The starting design was a nanobody with no reliably modelled way of sitting on its target, an archaeal DUF2283 domain-containing protein. All structures and binding effects described here were computed, so they may be mistaken.

Target sequence: MEATVENVDKLDVAYDKQRDVLYISFGEPREADESKLTENDIVVRYRHGKVVGLTIISFSKRLPPEH

Starting nanobody: QVKLEESGGGLVQAGGSLRLSCAASGSLSEILMIGWFRQAPGKEREFVADILWIGGNTYYADSVKGRFTIYRDNYKNTVYLQMNSLKPEDTAVYYCNAGTESNIGAYWGQGTQVTVSS

Backbone model:
């Protein structure tokens, strides 16, 4: 059985502070063959029709303010 | 592997224009975005502009909005930064950077010097 998008114990997360972008991979990072940009500036990455990752742009601006 | 090669830097008088180029080669299917950063002497590197490889959305630092334009030539796999109304404060080494999903450290070019004289 291939890895699926619901395998949360294999989530790979990386934050690029300089660009303020959060990279999320479901399972080991894999090369995508298709990408779509949502209206909320999230890139959904696909391989063979399955979601393999998300790229969240302007990540820190989505967090609540701190004191 | 992604290679980035910058060109177009130089000396220009205040109020002038320059166009920087960043040619990308190698494993381009991994690229999510390509953009520009700059570092002036004694300062930390700062974000200038970004363009998504998919969809083409652009993002700018507030200090350059309205003066700089980032755009892409998909045929040549080249990203351009058109810099207009240049100010001495824009003097810096400009670096091209590619963000990919498989390399958290991202790929950097060698940098190109831009000097704006008053």
């Amino acid at each position: 059985m291939e890895a699926t998008v619901e395998n949360v114990d294999k989530l790979d997360v990386a934050y690029d502070k300089q660009r303020d972008v959060l990279y999320i991979s479901f399972g080991e990072p894999r090369e995508a063959d298709e990408s779509k940009l949502t209206e909320n500036d999230i890139v959904v990455r696909y391989r063979h029709g399955k979601v393999v990752g998300l790229t969240i742009i302007s990540f820190s601006k989505r967090l609540p303010p701190e004191h | 592997q992604v290679k980035l090669e910058e060109s177009g830097g130089g000396l220009v008088q205040a109020g002038g224009s320059l166009r920087l180029s960043c040619a990308a080669s190698g494993s381009l299917s991994e690229i999510l975005m390509i953009g520009w950063f700059r570092q002036a002497p004694g300062k930390e590197r700062e974000f200038v502009a970004d363009i998504l490889w998919i969809g083409g959305n652009t993002y700018y630092a507030d200090s350059v909005k309205g003066r700089f334009t980032i755009y892409r030539d998909n045929y040549k796999n080249t990203v351009y930064l058109q810099m207009n109304s240049l100010k001495p404060e824009d003097t810096a080494v400009y670096y091209c950077n590619a963000g990919t999903e498989s390399n958290i450290g991202a790929y950097w070019g060698q940098g190109t010097q831009v000097t704006v004289s008053s």

Residues are numbered sequentially along each chain, not by an antibody scheme. Each round edited the parent sequence, meaning the best nanobody so far, and was compared with it.

Round 1 introduced Asp50Arg in CDR2 and Thr100Tyr in CDR3, where neither old residue had a known partner. Predicted binding was reduced, and the parent sequence stayed. The nanobody still lacked a dependable pose, so no contacts could explain the result.

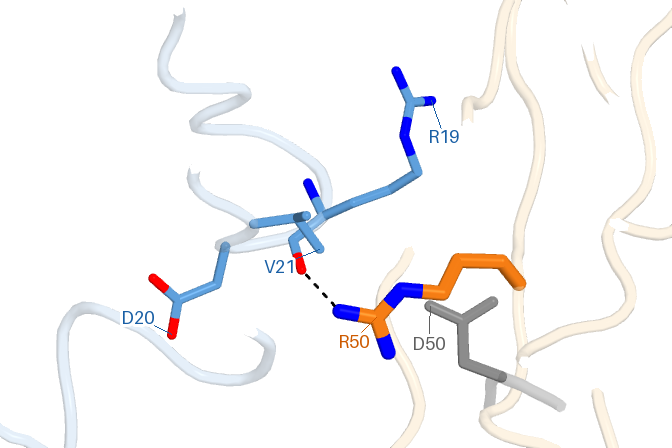
Asp50Arg near target Arg19, Asp20 and Val21, with the old side chain gray, the new one orange and target residues blue. These views use one predicted model apiece and draw its polar contacts as dashes; the description keeps to bonds found in a majority of the models.

Round 2 made Thr100Leu and Glu101Leu in the still unplaced CDR3. Predicted affinity rose sharply, and this became the parent sequence. A credible pose emerged, with backbone hydrogen bonds from Leu100 to target Tyr23 and from Leu101 to target Thr55. Leu101 also lay against target Arg45. Together, the leucines probably helped the loop settle onto these target strands.

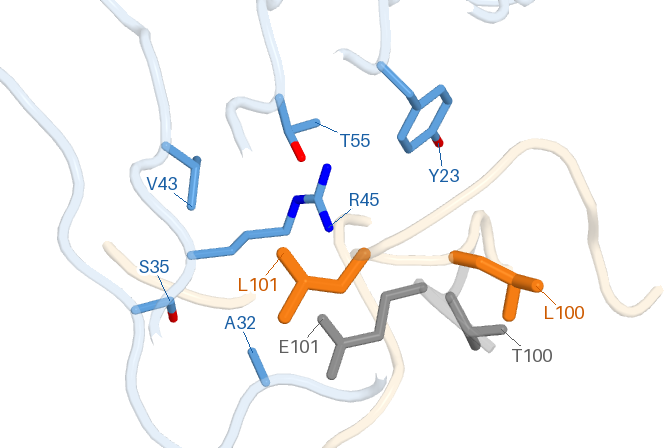
Thr100Leu and Glu101Leu near target Tyr23, Arg45 and Thr55, with the old binder laid onto the new pose.

Round 3 combined Glu30Gln in CDR1 with Ser102Tyr in CDR3. Glu30 had faced the like charge of target Glu31, while Ser102 had hydrogen-bonded with target Arg30 and Arg45. The predicted effect was positive, and both edits were carried forward. Gln30 rested on target Glu31 and hydrogen-bonded to the backbone of Ala32, while Tyr102 covered target Pro29, Arg30, Glu31 and Arg45. Relieved repulsion and broader packing may both have contributed.

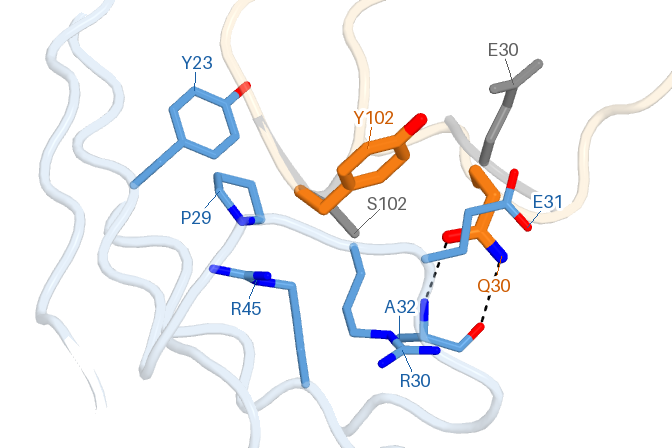
Glu30Gln and Ser102Tyr beside target Pro29, Arg30, Glu31, Ala32 and Arg45.

Round 4 tried Gly35Arg in CDR1 and Leu100Gly. Gly35 had grazed target Arg19, and Leu100 had a backbone hydrogen bond to target Tyr23. The pair was predicted to weaken binding greatly and was dropped. The pose became uncertain, perhaps because arginine crowded position 35 or glycine loosened CDR3.

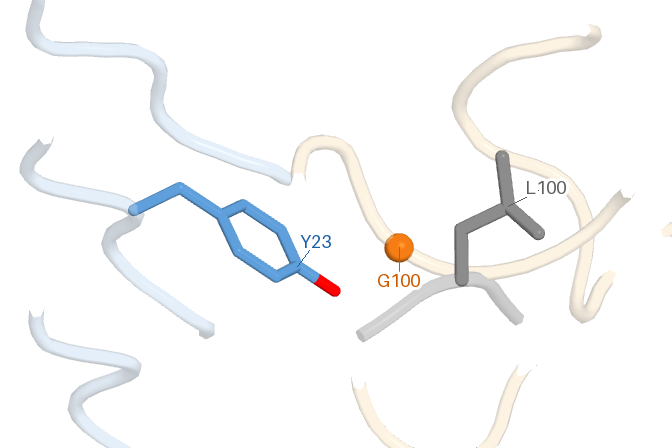
Leu100Gly beside target Tyr23.

Round 5 made Asp50Glu and Leu52Val in CDR2. Asp50 had formed a salt bridge with target Arg19, and Leu52 had touched target Leu37 and Ile57. Predicted affinity fell, so neither was kept. Glu50 lost the salt bridge despite retaining the charge, and the shorter Val52 reached only Ile57. Side-chain length may have mattered at either site.

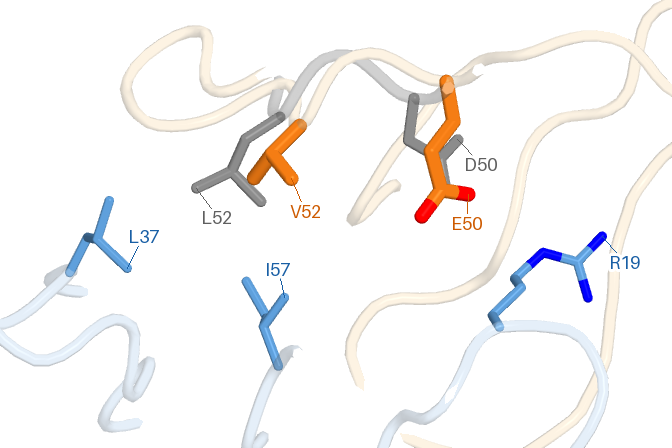
Asp50Glu and Leu52Val with target Arg19, Leu37 and Ile57.

Round 6 paired Gly35Tyr, at the edge of target Arg19, with Tyr102Phe, where tyrosine had covered target Pro29 to Glu31 and Arg45. The predicted effect was strongly negative, and the parent sequence stood. Again no trustworthy pose remained. Both large replacements for Gly35 had now accompanied this result, suggesting little room there.

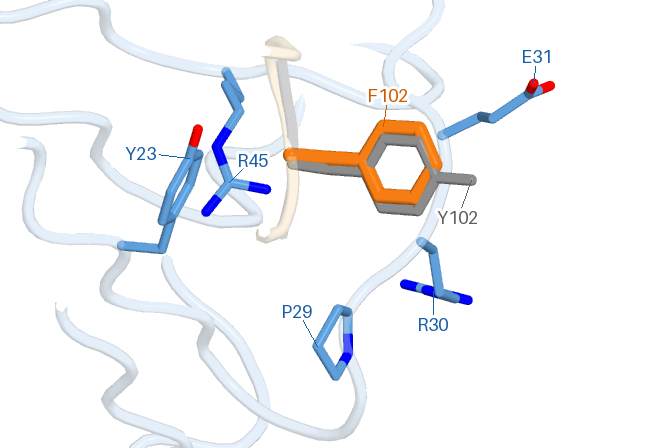
Tyr102Phe among target Tyr23, Pro29, Arg30, Glu31 and Arg45.

Round 7 combined Leu101Lys with Tyr102Phe. Both old residues had leaned on target Arg45, with Tyr102 also covering the nearby loop. Predicted binding was greatly reduced, and both edits were discarded. Phe102 retained the tyrosine's partners, whereas Lys101 left Arg45 and hydrogen-bonded to target Ser35. A positive charge near arginine was a plausible cost, although the missing hydroxyl at 102 could also have mattered.

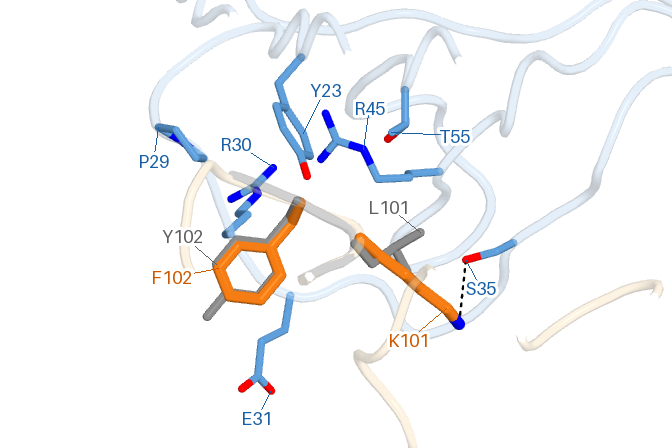
Leu101Lys and Tyr102Phe near target Pro29, Glu31, Ser35 and Arg45.

Round 8 introduced Gly55Ser in CDR2 and Asn103Arg in CDR3. Gly55 had no steady partner, while Asn103 had touched target Pro29 and made a backbone hydrogen bond to Tyr23. The pair was predicted to be beneficial and entered the parent sequence. Ser55 only brushed target Leu37, and Arg103 only skimmed Tyr23 and Pro29. Binder Asp50 packed closer to target Arg19, but binder Asn57 and Tyr59 lost hydrogen bonds to target Asp41. These contacts did not clearly explain the gain.

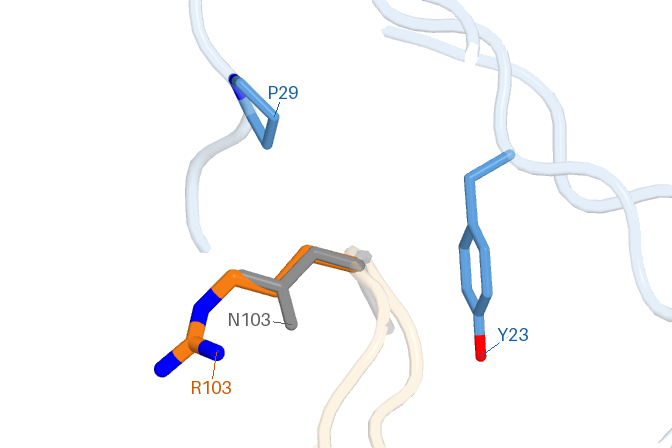
Asn103Arg beside target Tyr23 and Pro29.

Round 9 made Ala98Glu and Tyr102Gln in CDR3. Ala98 had lightly touched target Arg19, and Tyr102 had spanned target Pro29 to Glu31 and Arg45. Predicted affinity fell steeply, leaving the parent sequence in place. Glu98 found no salt bridge, and Gln102 kept only Arg45. Losing the ring's broad coverage was a likely contributor.

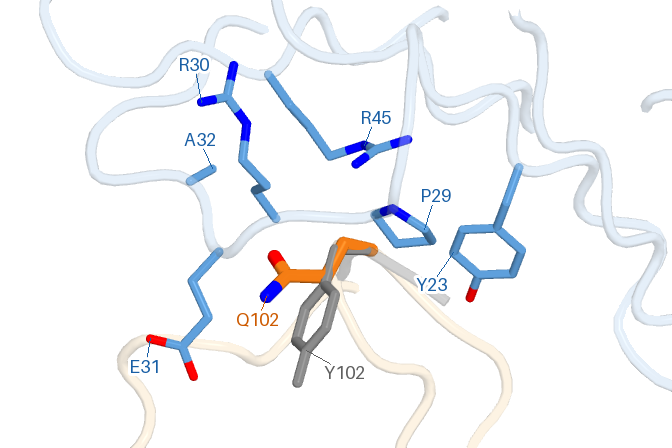
Tyr102Gln near target Pro29, Arg30, Glu31 and Arg45.

Round 10 tried Tyr59Ile in CDR2 and Leu101Tyr, whose old side chains had rested on target Ile57 and Arg45, respectively. The edits were predicted to be highly deleterious and were set aside. Ile59 scarcely reached target Ile57 and Ser58, while Tyr101 kept its backbone bond but lost the Arg45 packing. Several CDR1 contacts also vanished, suggesting a wider disturbance of the fit.

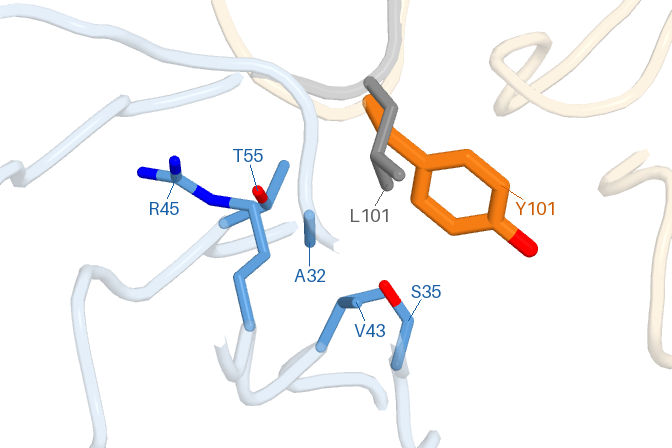
Leu101Tyr among target Ala32, Ser35, Val43, Arg45 and Thr55.

Round 11 made Gln30Tyr and Ile104Tyr. Gln30 had engaged target Glu31 and Ala32, while Ile104, in CDR3, had lain across target Ala14, Tyr15, Asp16 and Tyr23. The pair was predicted to weaken binding markedly and was not kept. Tyr30 traded the hydrogen bond to Ala32 for one to Glu31, and Tyr104 touched only Asp16 and Tyr23. The larger rings may have suited these surfaces poorly.

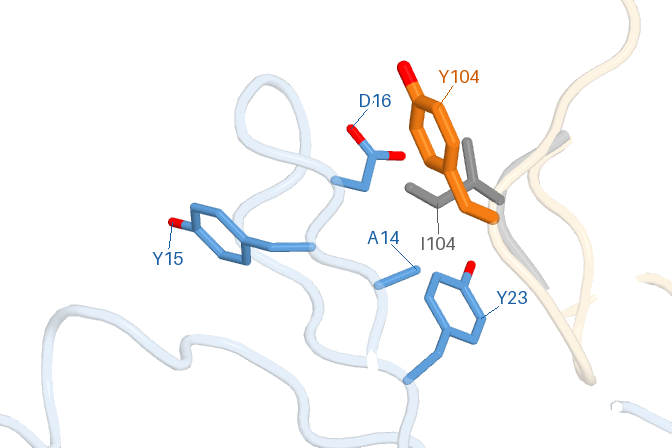
Ile104Tyr with target Ala14, Tyr15, Asp16 and Tyr23.

Round 12 combined Ile34Leu in CDR1 with Leu101Phe. Ile34 had just reached target Arg19, and Leu101 had contacted target Arg45 and Thr55. Predicted binding was much reduced, so the parent sequence remained. Leu34 stayed marginal, and Phe101 kept the old contacts while adding target Ala32. Contacts alone did not explain the loss, though both rings tried at 101 might have been too bulky.

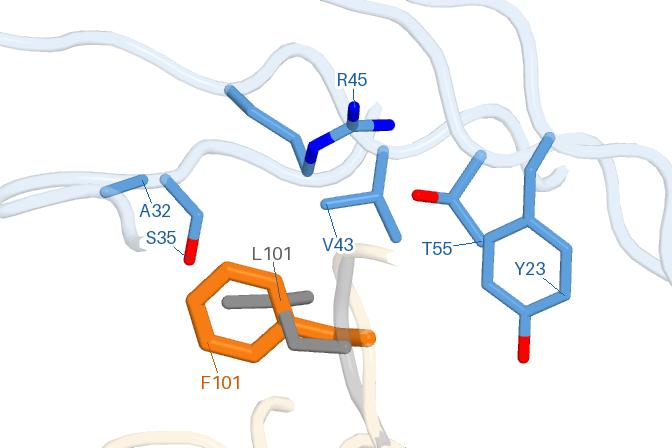
Leu101Phe near target Ala32, Arg45 and Thr55.

Round 13 made Asn97His and Ala98Asn in CDR3. Asn97 had hydrogen-bonded to target Arg19 through both backbone and side chain, while Ala98 had grazed it. The predicted effect was strongly negative, and the edits were dropped. The same contacts persisted, leaving the cause unclear, although space at the loop's base may have been tight.

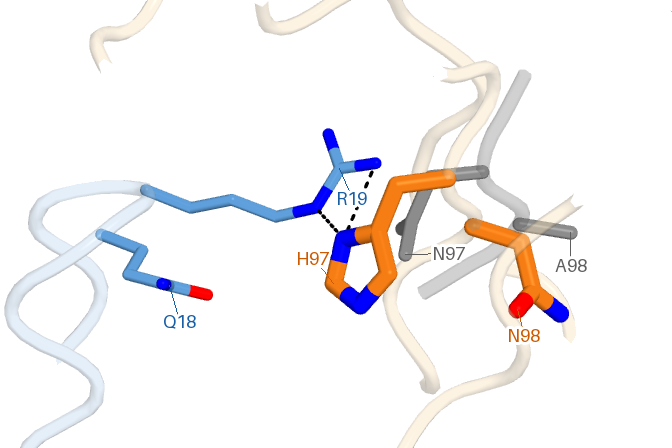
Asn97His and Ala98Asn beside target Gln18 and Arg19.

Round 14 tried Ser55Asn and Ile104Pro. Ser55 had brushed target Leu37, and Ile104 had covered target Ala14 to Asp16 and Tyr23. Predicted binding was essentially unchanged, and the parent sequence was retained. Asn55 pressed closer to Leu37, while Pro104 kept Ala14 and Tyr23. A compact nonpolar residue may have sufficed at 104, or a gain and a loss may have cancelled.

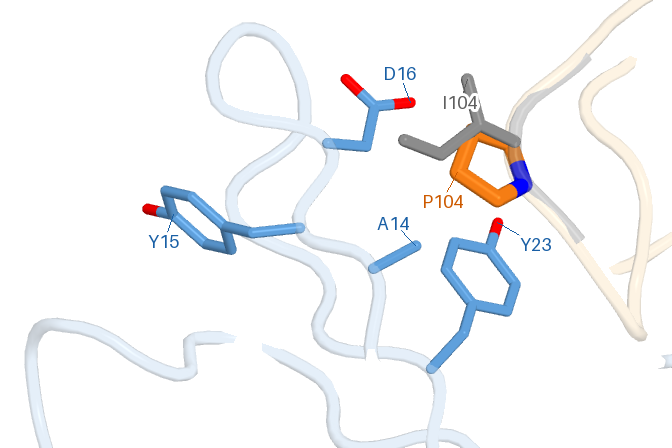
Ile104Pro with target Ala14, Tyr15, Asp16 and Tyr23.

Round 15 made Ser55Gly, at the fringe of target Leu37, and Leu100Ile, where the backbone had bonded to target Tyr23. The pair was predicted to be about neutral and was not adopted. That backbone bond survived, and binder Asn57 and Tyr59 regained their hydrogen bonds to target Asp41, though other contacts were lost. Serine therefore seemed dispensable at 55, and either aliphatic isomer seemed to serve at 100.

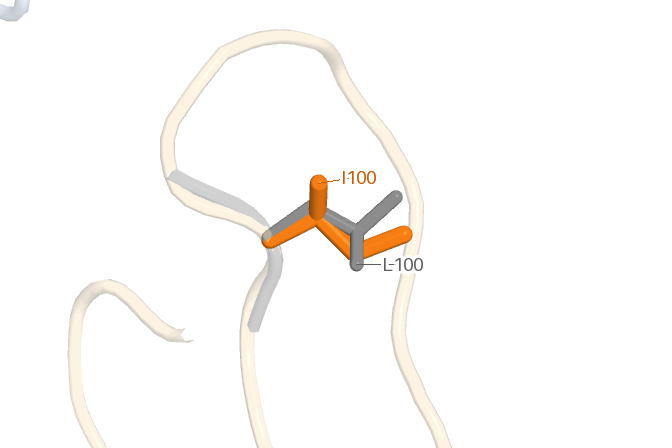
Leu100Ile in close-up, with no target residue near enough to be drawn.

Round 16 combined Gln30Asn with Ile54Leu in CDR2. Gln30 had met target Glu31 and Ala32, and Ile54 had lain along target Ser35, Lys36 and Leu37. Predicted affinity held roughly steady, as did the parent sequence. Asn30 preserved the glutamine's interactions, while Leu54 shifted to target Val43, apparently exchanging one packing surface for another.

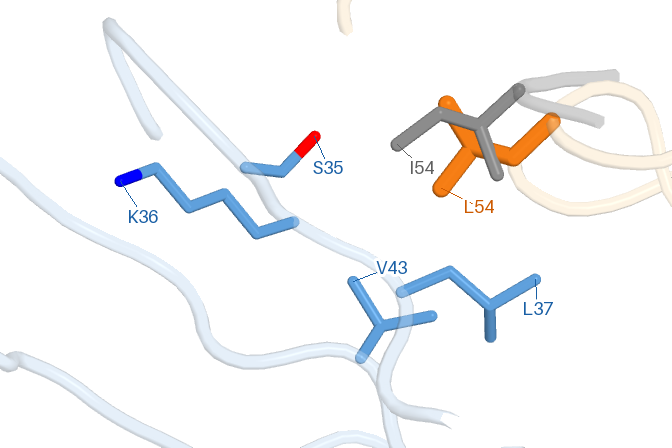
Ile54Leu among target Ser35, Lys36, Leu37 and Val43.

Round 17 introduced Gly99Gln in CDR3 and Tyr102Glu. Gly99 had skimmed target Arg19, and Tyr102 had covered target Pro29 to Glu31 and Arg45. The edits were predicted to be severely deleterious and were discarded. Gln99 packed against Arg19 and hydrogen-bonded to target Tyr23. Glu102 kept Arg45 and bonded to the backbone of target Ala32, but gave up the Pro29 to Glu31 surface. The new hydrogen bonds probably could not replace that packing.

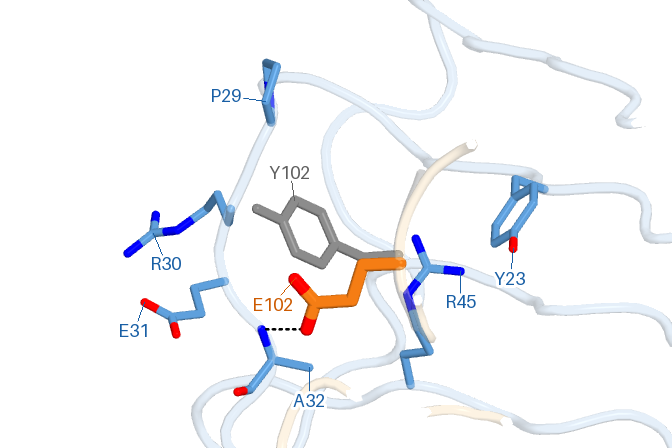
Tyr102Glu near target Pro29, Arg30, Glu31, Ala32 and Arg45.

The best design overall came from round 8 and carried Glu30Gln, Gly55Ser, Thr100Leu, Glu101Leu, Ser102Tyr and Asn103Arg. Its interface was confidently modelled, and its predicted binding was greatly improved over the start.

Final nanobody: QVKLEESGGGLVQAGGSLRLSCAASGSLSQILMIGWFRQAPGKEREFVADILWISGNTYYADSVKGRFTIYRDNYKNTVYLQMNSLKPEDTAVYYCNAGLLYRIGAYWGQGTQVTVSS

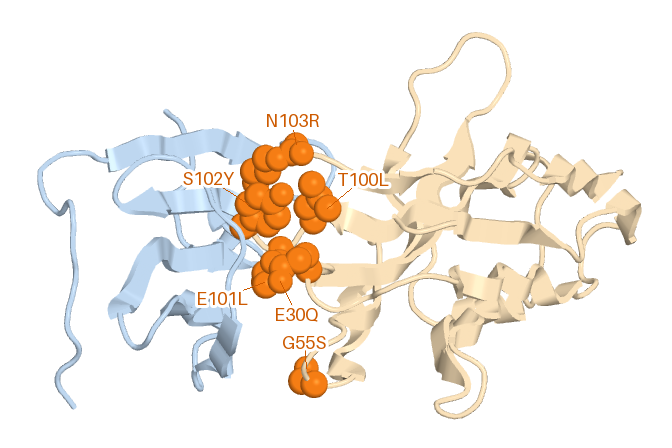
The final complex, with the target pale blue, the binder pale orange and side chains that differ from the start as orange spheres.

Because edits came in pairs, preferences at single positions remain inferences. Against this target, the predictions favored an interface centered on CDR3: leucine or isoleucine at 100 and leucine at 101, with backbone bonds to target Tyr23 and Thr55; tyrosine at 102, spanning target Pro29 to Glu31 and Arg45; and a compact nonpolar residue at 104, against target Ala14 and Tyr23. Around it, they favored a neutral amide at binder position 30 beside target Glu31, binder Asp50 and Asn97 holding target Arg19, and binder Leu52, Tyr59 and an aliphatic residue at 54 covering the surface around target Leu37 and Ile57. They argued against enlarging binder Gly35, Ala98 or Gly99, placing a charge or ring at 101, replacing Tyr102, or putting tyrosine at 30 and 104.